Biochemist: An aspartate stands out on this target's helical face, beside a hydrophobic strip and surrounded by binder arginines. The target is a fibronectin type-III domain-containing protein from Bacteroidia, or possibly one domain of it: MGNAKVSINFSSGKYSDEALGTKTNNIIENMERNPNFQSPTPSIQELRTANNNYIASLAKVEGGTKQDTVIKNNLRAIVEDMLQTLGGYVQTISGGDESIILSSGMDVNKKKSPVGQLPKPENLTVKPGDNKGAVILTCDVVPSASFYEFEYTEMPLTATPNWIQKTCTKRRLQLEGLISGKQYAFRVAGAGSDPSRIYSEIATSYIL

The starting design is an 80-residue minibinder: SSKSEEEILIELLEVLQEARKIVRKLIEEVPDIREEAKRSGGSEKEIQEIQEILQSLQQILEKVRKALIIVLVKLMEISS

Predicted starting complex, target first:
């Protein structure tokens, strides 16, 4: 089963009045007698009737009254409702297969591309936290990071330090329970779906 | 005093549009209700009954849309 999602945004922010009529006709043409979609809901004939009435109302708005605009807006709302319902049908039948969705003439939502290796975090800072043995770690935003992996270890660093990791969805984390008077090393990486990690420069601090 | 055909059709339009909005909102909520029933250990029969309610709401929405189109087409004819 695929992961593609049908776009059901048919609002005036995405489609002008004429563009919606044209898009709807394109969807009708792609779905009519399409073996992927044997029993669409609403039927393609019902959508065609609604869209033809909507297109007729567009012609009347030019040079028309406020009432003509109200009629057009209501017919547009019906077409949008029907397209949204049809998008749900297409989503279900396709099982998220992008090729099947596109065969309907409908768009897929841009899914967030899996980002590759995320960049090195900048400007990791260590400040005293709210309590004894606490520190606040902060770094600059890592673009496209879903979360942050903060790591710390007692100094001095060995060739193979034992980093203790704490994760956070924010670029700021308070660590507790560190030993007052000891020096610690800290680093951070932005994290997402890619398993690789690029760590910040190491920051050190003595714990209050 | 009597209302013109146009005034009657506008009143029908307003009522039918409110009905459409209500039924559409109900349809949007049923999947959440179905999932909550599954999480709460609902039986397959209970889940099927919720699905049947969804199908009934979809049929109602279809009928409301058809009535709306009739009213709107008639209003367009009057405004010609």
């Amino acid at each position: 089963m695929g992961n593609a999602k049908v776009s059901i945004n048919f609002s005036s922010g995405k489609y002008s009045d004429e563009a919606l009529g044209t898009k709807t006709n394109n969807i009708i043409e792609n779905m009519e007698r399409n073996p992927n979609f044997q029993s669409p809901t609403p039927s393609i004939q019902e959508l065609r009737t609604a869209n033809n009435n909507y297109i007729a109302s567009l012609a009347k708005v030019e040079g028309g009254t406020k009432q003509d605009t109200v009629i057009k807006n209501n017919l547009r709302a019906i077409v949008e409702d029907m397209l949204q319902t049809l998008g749900g049908y297409v989503q279900t039948i396709s099982g998220g297969d992008e090729s099947i969705i596109l065969s309907s003439g409908m768009d897929v939502n841009k899914k967030k591309s899996p980002v590759g290796q995320l960049p090195k975090p900048e400007n990791l800072t260590v400040k005293p936290g709210d309590n004894k043995g606490a520190v606040i770690l902060t770094c600059d935003v890592v673009p496209s990071a879903s979360f942050y992996e903060f790591e710390y270890t007692e100094m001095p660093l060995t060739a193979t330090p034992n980093w203790i990791q704490k994760t956070c969805t924010k670029r700021r984390l308070q660590l507790e329970g560190l030993i007052s008077g000891k020096q610690y090393a800290f680093r951070v990486a932005g994290a997402g779906s890619d398993p690789s990690r690029i760590y910040s420069e190491i920051a050190t601090s003595y714990i209050l | 005093s009597s209302k013109s055909e146009e005034e009657i059709l506008i009143e029908l339009l307003e009522v039918l549009q409110e009905a459409r909005k209500i039924v559409r909102k109900l349809i949007e909520e049923v999947p959440d209700i179905r999932e909550e029933a599954k999480r709460s250990g609902g039986s397959e029969k209970e889940i099927q009954e919720i699905q049947e309610i969804l199908q009934s709401l979809q049929q109602i929405l279809e009928k409301v849309r058809k009535a709306l189109i009739i009213v709107l087409v008639k209003l367009m004819e009057i405004s010609s």

Structural biologist: That aspartate is the target's Asp81. Binder helix 1 forms salt bridges to it through Arg20 and Arg24, while helix 2 lies along the target's Ile71, Leu75 and Ile78. The structures and outcomes here are all computed, with binding predicted from a model's interface score rather than measured.

Biochemist: What does L72V/M76L do to the binder?

Structural biologist: It scores below the start, our incumbent. Binder Leu72 rests on the target's Ile71, Asn74 and Leu75, and Met76 reaches Ser57, Lys60, Ile71 and Leu75. The variant has no reliable pose, but shorter side chains may underfill this patch.

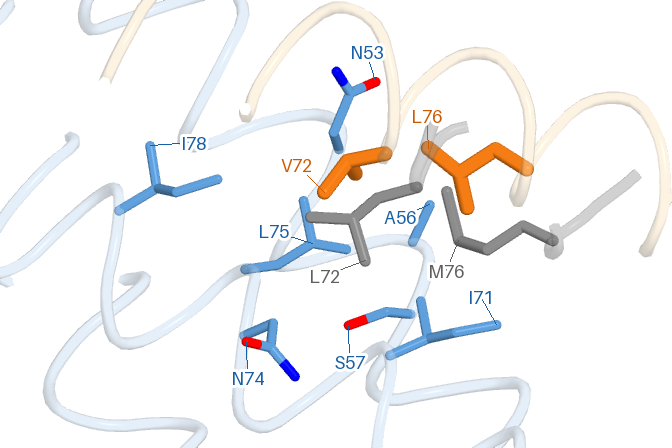
L72V/M76L near target Ile71, Asn74 and Leu75, with old side chains gray, new ones orange and target residues blue. Here and below, any dashes link polar atoms that lie close in one sampled model; the text counts only contacts that most of the models share.

Biochemist: And E6D/R20E/E62K?

Structural biologist: Predicted affinity is lower, and the placement is uncertain. Binder Glu6 only grazes target Gln67, and Glu62 lies near the like-charged Glu46. I suspect R20E, which replaces Asp81's salt-bridge partner with an acid, but it isn't isolated.

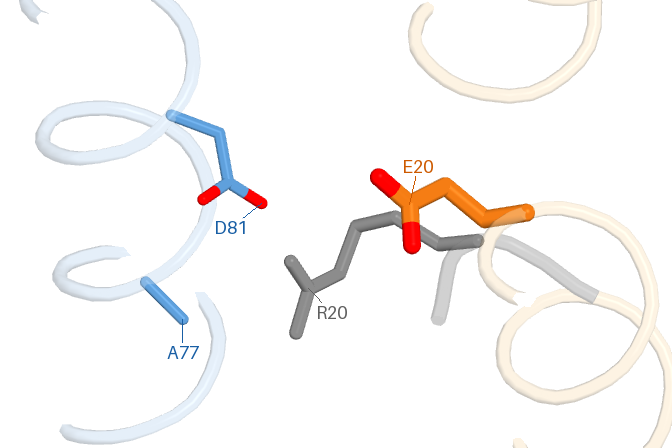
R20E beside target Ala77 and Asp81.

Biochemist: How about R20Y/I69V/M76R?

Structural biologist: It is far inferior by the score, with no trustworthy pose. Tyrosine cannot form a salt bridge, valine offers less to the target's Ala50 and Ile78, and arginine brings positive charge near its Lys60. Any of these could contribute.

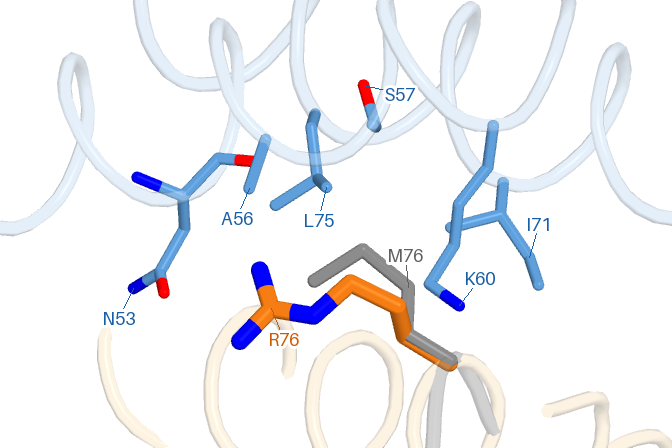
M76R laid onto the earlier pose, near target Ser57, Lys60 and Ile71.

Biochemist: What comes of L68I/L72M/L75Y?

Structural biologist: It scores below the incumbent. Binder Ile68 and Met72 keep their predecessors' partners, and Tyr75 touches target Gln67 as well as Ile71. However, the pose shifts, and helix 2 loses its packing on Ala50 and Asn53. The new shapes may seat the helix less well.

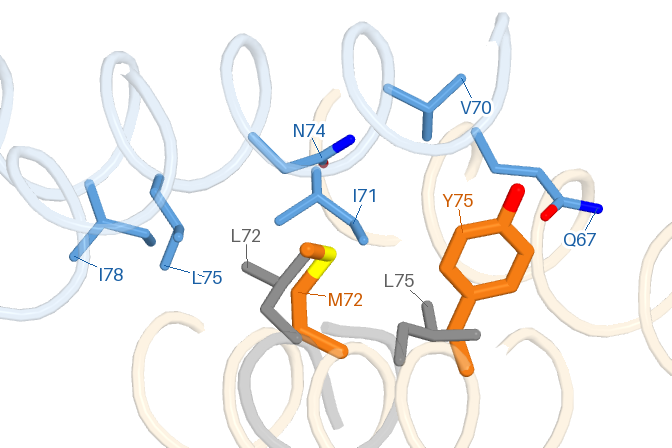
L72M/L75Y among target Gln67, Ile71, Asn74 and Leu75.

Biochemist: And D32K alone?

Structural biologist: Predicted affinity is higher, so it becomes the incumbent. Neither side chain makes steady contact with the target, so contacts don't explain the gain.

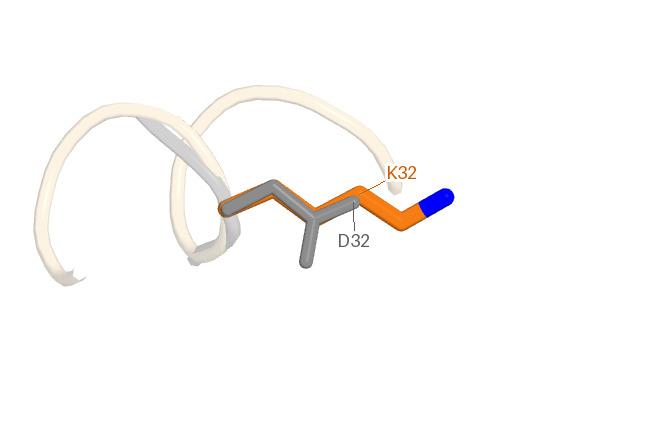
D32K, with the old binder laid onto the new pose and no target residue close enough to draw.

Biochemist: What about Q17I/L72Q?

Structural biologist: It scores far below the incumbent and cannot be placed with confidence. Isoleucine cannot make binder Gln17's hydrogen bond to target Asn74, while Gln72 would put a polar amide against Ile71 and Leu75. Both plausibly cost something.

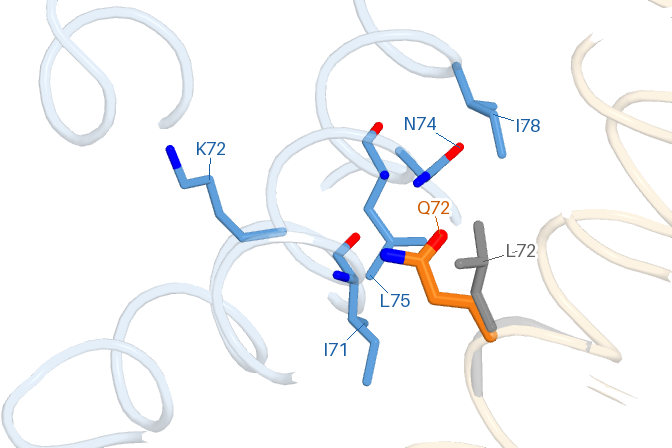
L72Q laid onto the earlier pose, near target Ile71, Asn74 and Leu75.

Biochemist: How does I10W/S80N fare?

Structural biologist: It is superior by the score, and both substitutions carry forward. Binder Ile10 hardly reaches target Gln67, whereas the broad ring of Trp10 covers Gln67, Val70 and Ile71. Asn80 hydrogen-bonds to target Lys60, which Ser80 only brushes in the incumbent. Either could outweigh the loss of binder Glu6's hydrogen bond to Gln67.

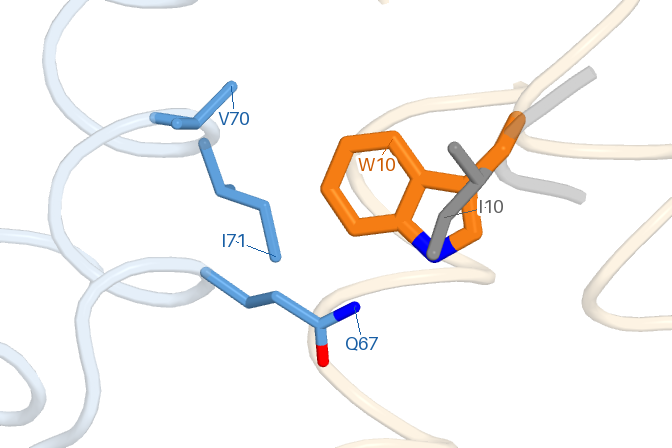
I10W against target Gln67, Val70 and Ile71.

Biochemist: What happens with R65L?

Structural biologist: It scores level with the incumbent and isn't kept. Leucine retains packing on the target's Ile78 and Met82, but gives up arginine's contact with Asp81 and hydrogen bond to Thr85. Nonpolar contact seems sufficient here.

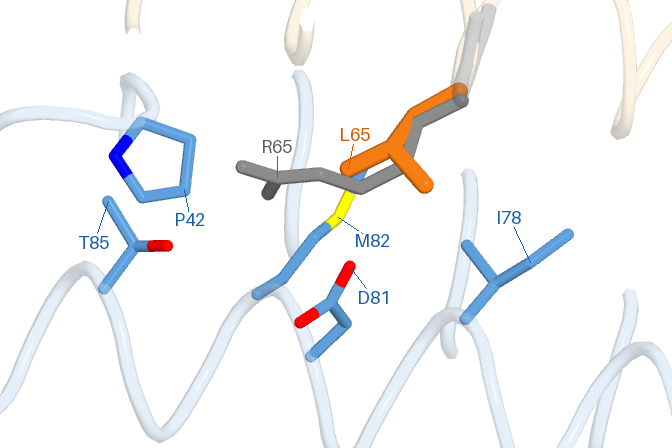
R65L near target Ile78, Asp81, Met82 and Thr85.

Biochemist: And I69Y?

Structural biologist: Predicted affinity is lower. Tyrosine keeps the target's Ala50 and Ile78, adds Thr49 and Leu75, and hydrogen-bonds to Asn53. But binder Leu68 comes off Ile78 and Val73 comes off Asn53, so the ring probably gains its contacts at its neighbours' expense.

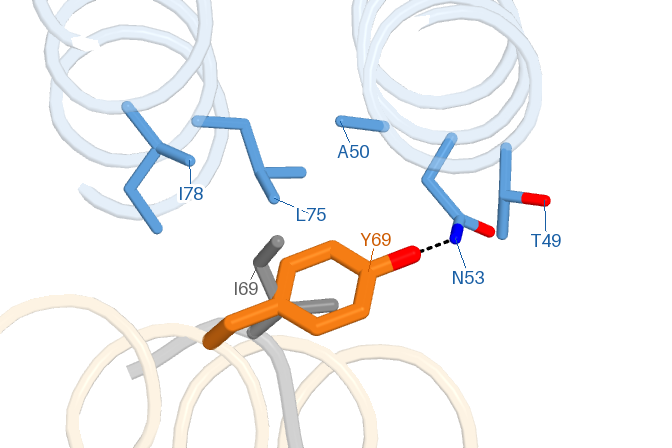
I69Y among target Thr49, Ala50, Asn53, Leu75 and Ile78.

Biochemist: What does L68V give?

Structural biologist: A design that scores above the incumbent and replaces it. Valine still touches target Ile78. Binder Arg20 now packs there too, while Arg65 leaves Ile78 and forms a salt bridge with Asp81. The smaller side chain may let those arginines settle differently.

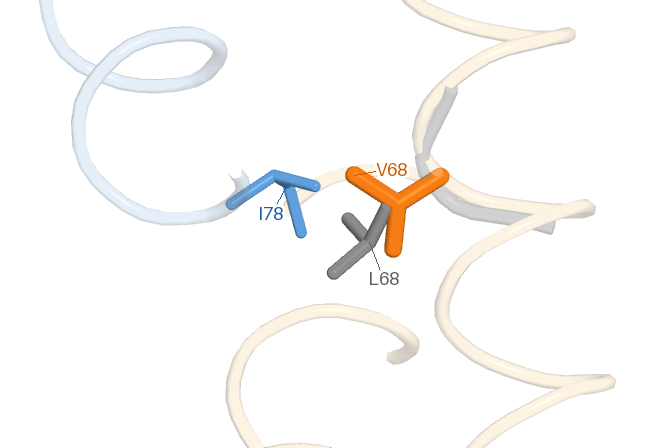
L68V beside target Ile78.

Biochemist: How about R20A/K25E/S79N?

Structural biologist: Predicted affinity is much lower. Ala20 loses the Asp81 salt bridge and the packing on Ile78. Asn79 only skims target Gln67 and Asp68, where serine hydrogen-bonds to Asp68. Position 25 has no steady contact either way. Binder Leu13, Arg24 and Arg65 also lose contacts, so I infer a broader loosening.

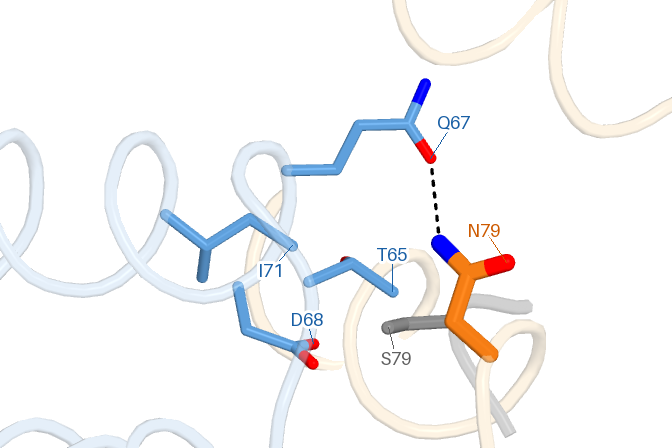
S79N near target Gln67 and Asp68.

Biochemist: And R24K/E62I/R65L?

Structural biologist: That step is superior by the score and gives the new incumbent. Binder Lys24 keeps the Asp81 salt bridge, though not the hydrogen bond to Gln84. Ile62 removes an acid near target Glu46 and packs on Pro42 and Thr85. Leu65 trades polar bonds for nonpolar contact with Ile78, Asp81 and Met82. Some helix 1 packing is lost.

R65L alone was neutral in an earlier background, so relieved repulsion and new packing at 62 make an attractive explanation, though the credit stays with the set.

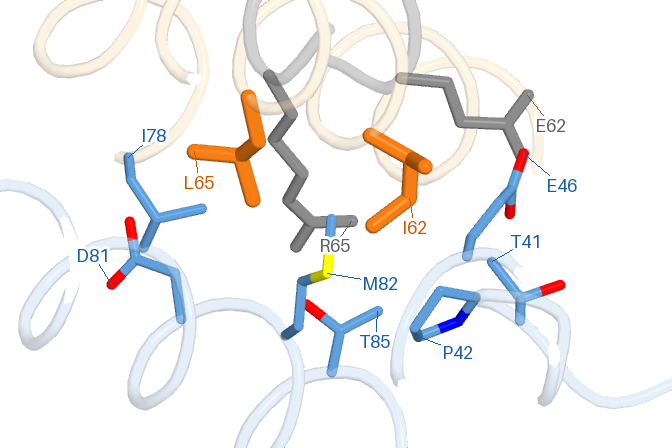
E62I/R65L near target Pro42, Glu46, Ile78, Met82 and Thr85.

Biochemist: What about L72Y/V73H/M76Y?

Structural biologist: It is far inferior by the score. Binder Tyr72 hydrogen-bonds to target Asn74 but loses Leu75, His73 loses Asn53, and Tyr76 keeps only Lys60. On helix 1, Trp10 leaves Gln67 and Val70, and Gln17 loses its bond to Asn74. Together, the rings appear too bulky for this surface.

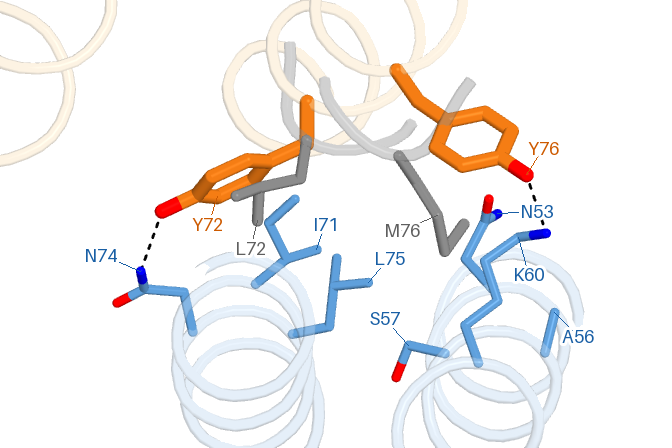
L72Y/M76Y near target Lys60, Ile71, Asn74 and Leu75.

Biochemist: And I69S?

Structural biologist: Predicted affinity is essentially unchanged, so the incumbent stays. Serine gives up packing on the target's Ala50 and Ile78, and merely grazes Asn53, Leu75 and Ile78. This position apparently tolerates shrinking better than a large ring.

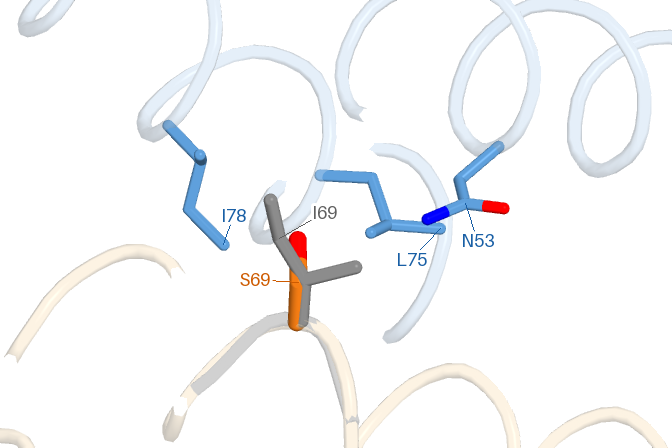
I69S near target Asn53, Leu75 and Ile78, with the old binder laid onto the new pose.

Biochemist: What if it comes as L13F/I69S?

Structural biologist: That ties with the incumbent by the score. Binder Phe13 packs on target Asn74, which Leu13 scarcely touches, and Ser69 again makes little contact. Trp10 regains Ile71 while binder Leu75 loses it, so the changes may offset one another.

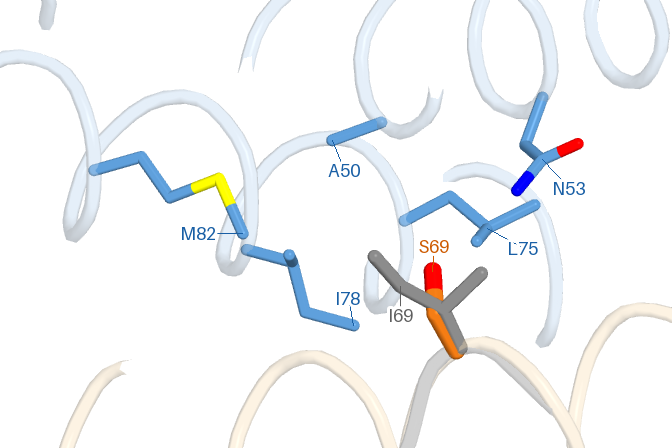
I69S near target Ala50, Asn53, Leu75 and Ile78.

Biochemist: And S4E/L13F/I69S?

Structural biologist: Again it scores about even and isn't kept. Position 4 has no steady target contact before or after. Phe13 rests on Asn74, and Ser69 now hydrogen-bonds to target Asn53, with no net predicted benefit.

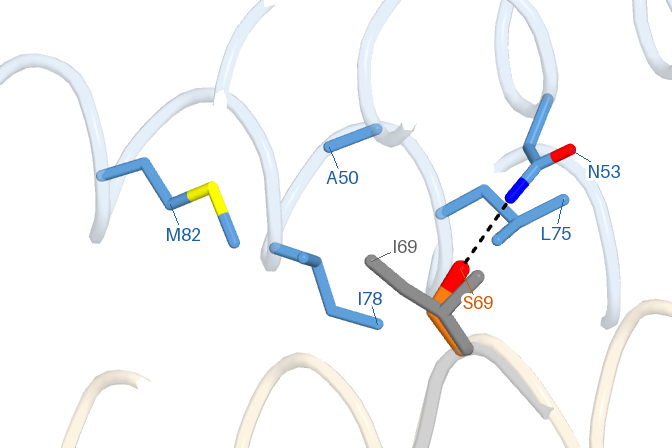
I69S with target Ala50, Asn53, Ile78 and Met82.

Biochemist: Which design is best overall?

Structural biologist: The one carrying I10W/R24K/D32K/E62I/R65L/L68V/S80N. It scores far above the start, and its predicted interface is confident: SSKSEEEILWELLEVLQEARKIVKKLIEEVPKIREEAKRSGGSEKEIQEIQEILQSLQQILIKVLKAVIIVLVKLMEISN

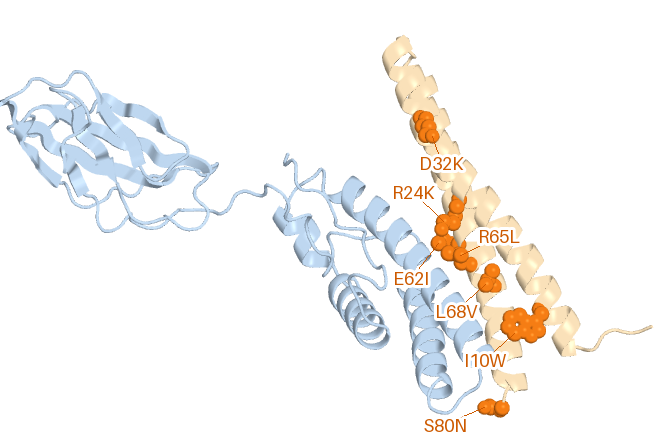
The final complex, with the target pale blue, the binder pale orange and side chains that differ from the start as orange spheres.

Biochemist: So what does this target want from a binder?

Structural biologist: The predictions favor an aliphatic face on helix 2. Binder Leu72, Leu75 and Met76 cover the patch around target Ile71, Leu65 and a compact Val68 meet Ile78, and Ile62 sits on Pro42 and Thr85. Trp10 on helix 1 extends the cover to Gln67 and Val70.

Around that face, they favor matched charges, with binder Arg20 and Lys24 at Asp81 and Lys66 at Glu46. Hydrogen bonds complete the rim, from binder Gln17 to Asn74, Ser79 to Asp68 and Asn80 to Lys60.

Every variant replacing Arg20, Leu72 or Met76 scores below its incumbent, although each carries other substitutions too. The predictions argue against acids facing Asp81 or Glu46, and against crowding the middle of helix 2 with aromatic rings. Position 69 accepts isoleucine or serine, but tyrosine lowers predicted affinity despite touching more of the target.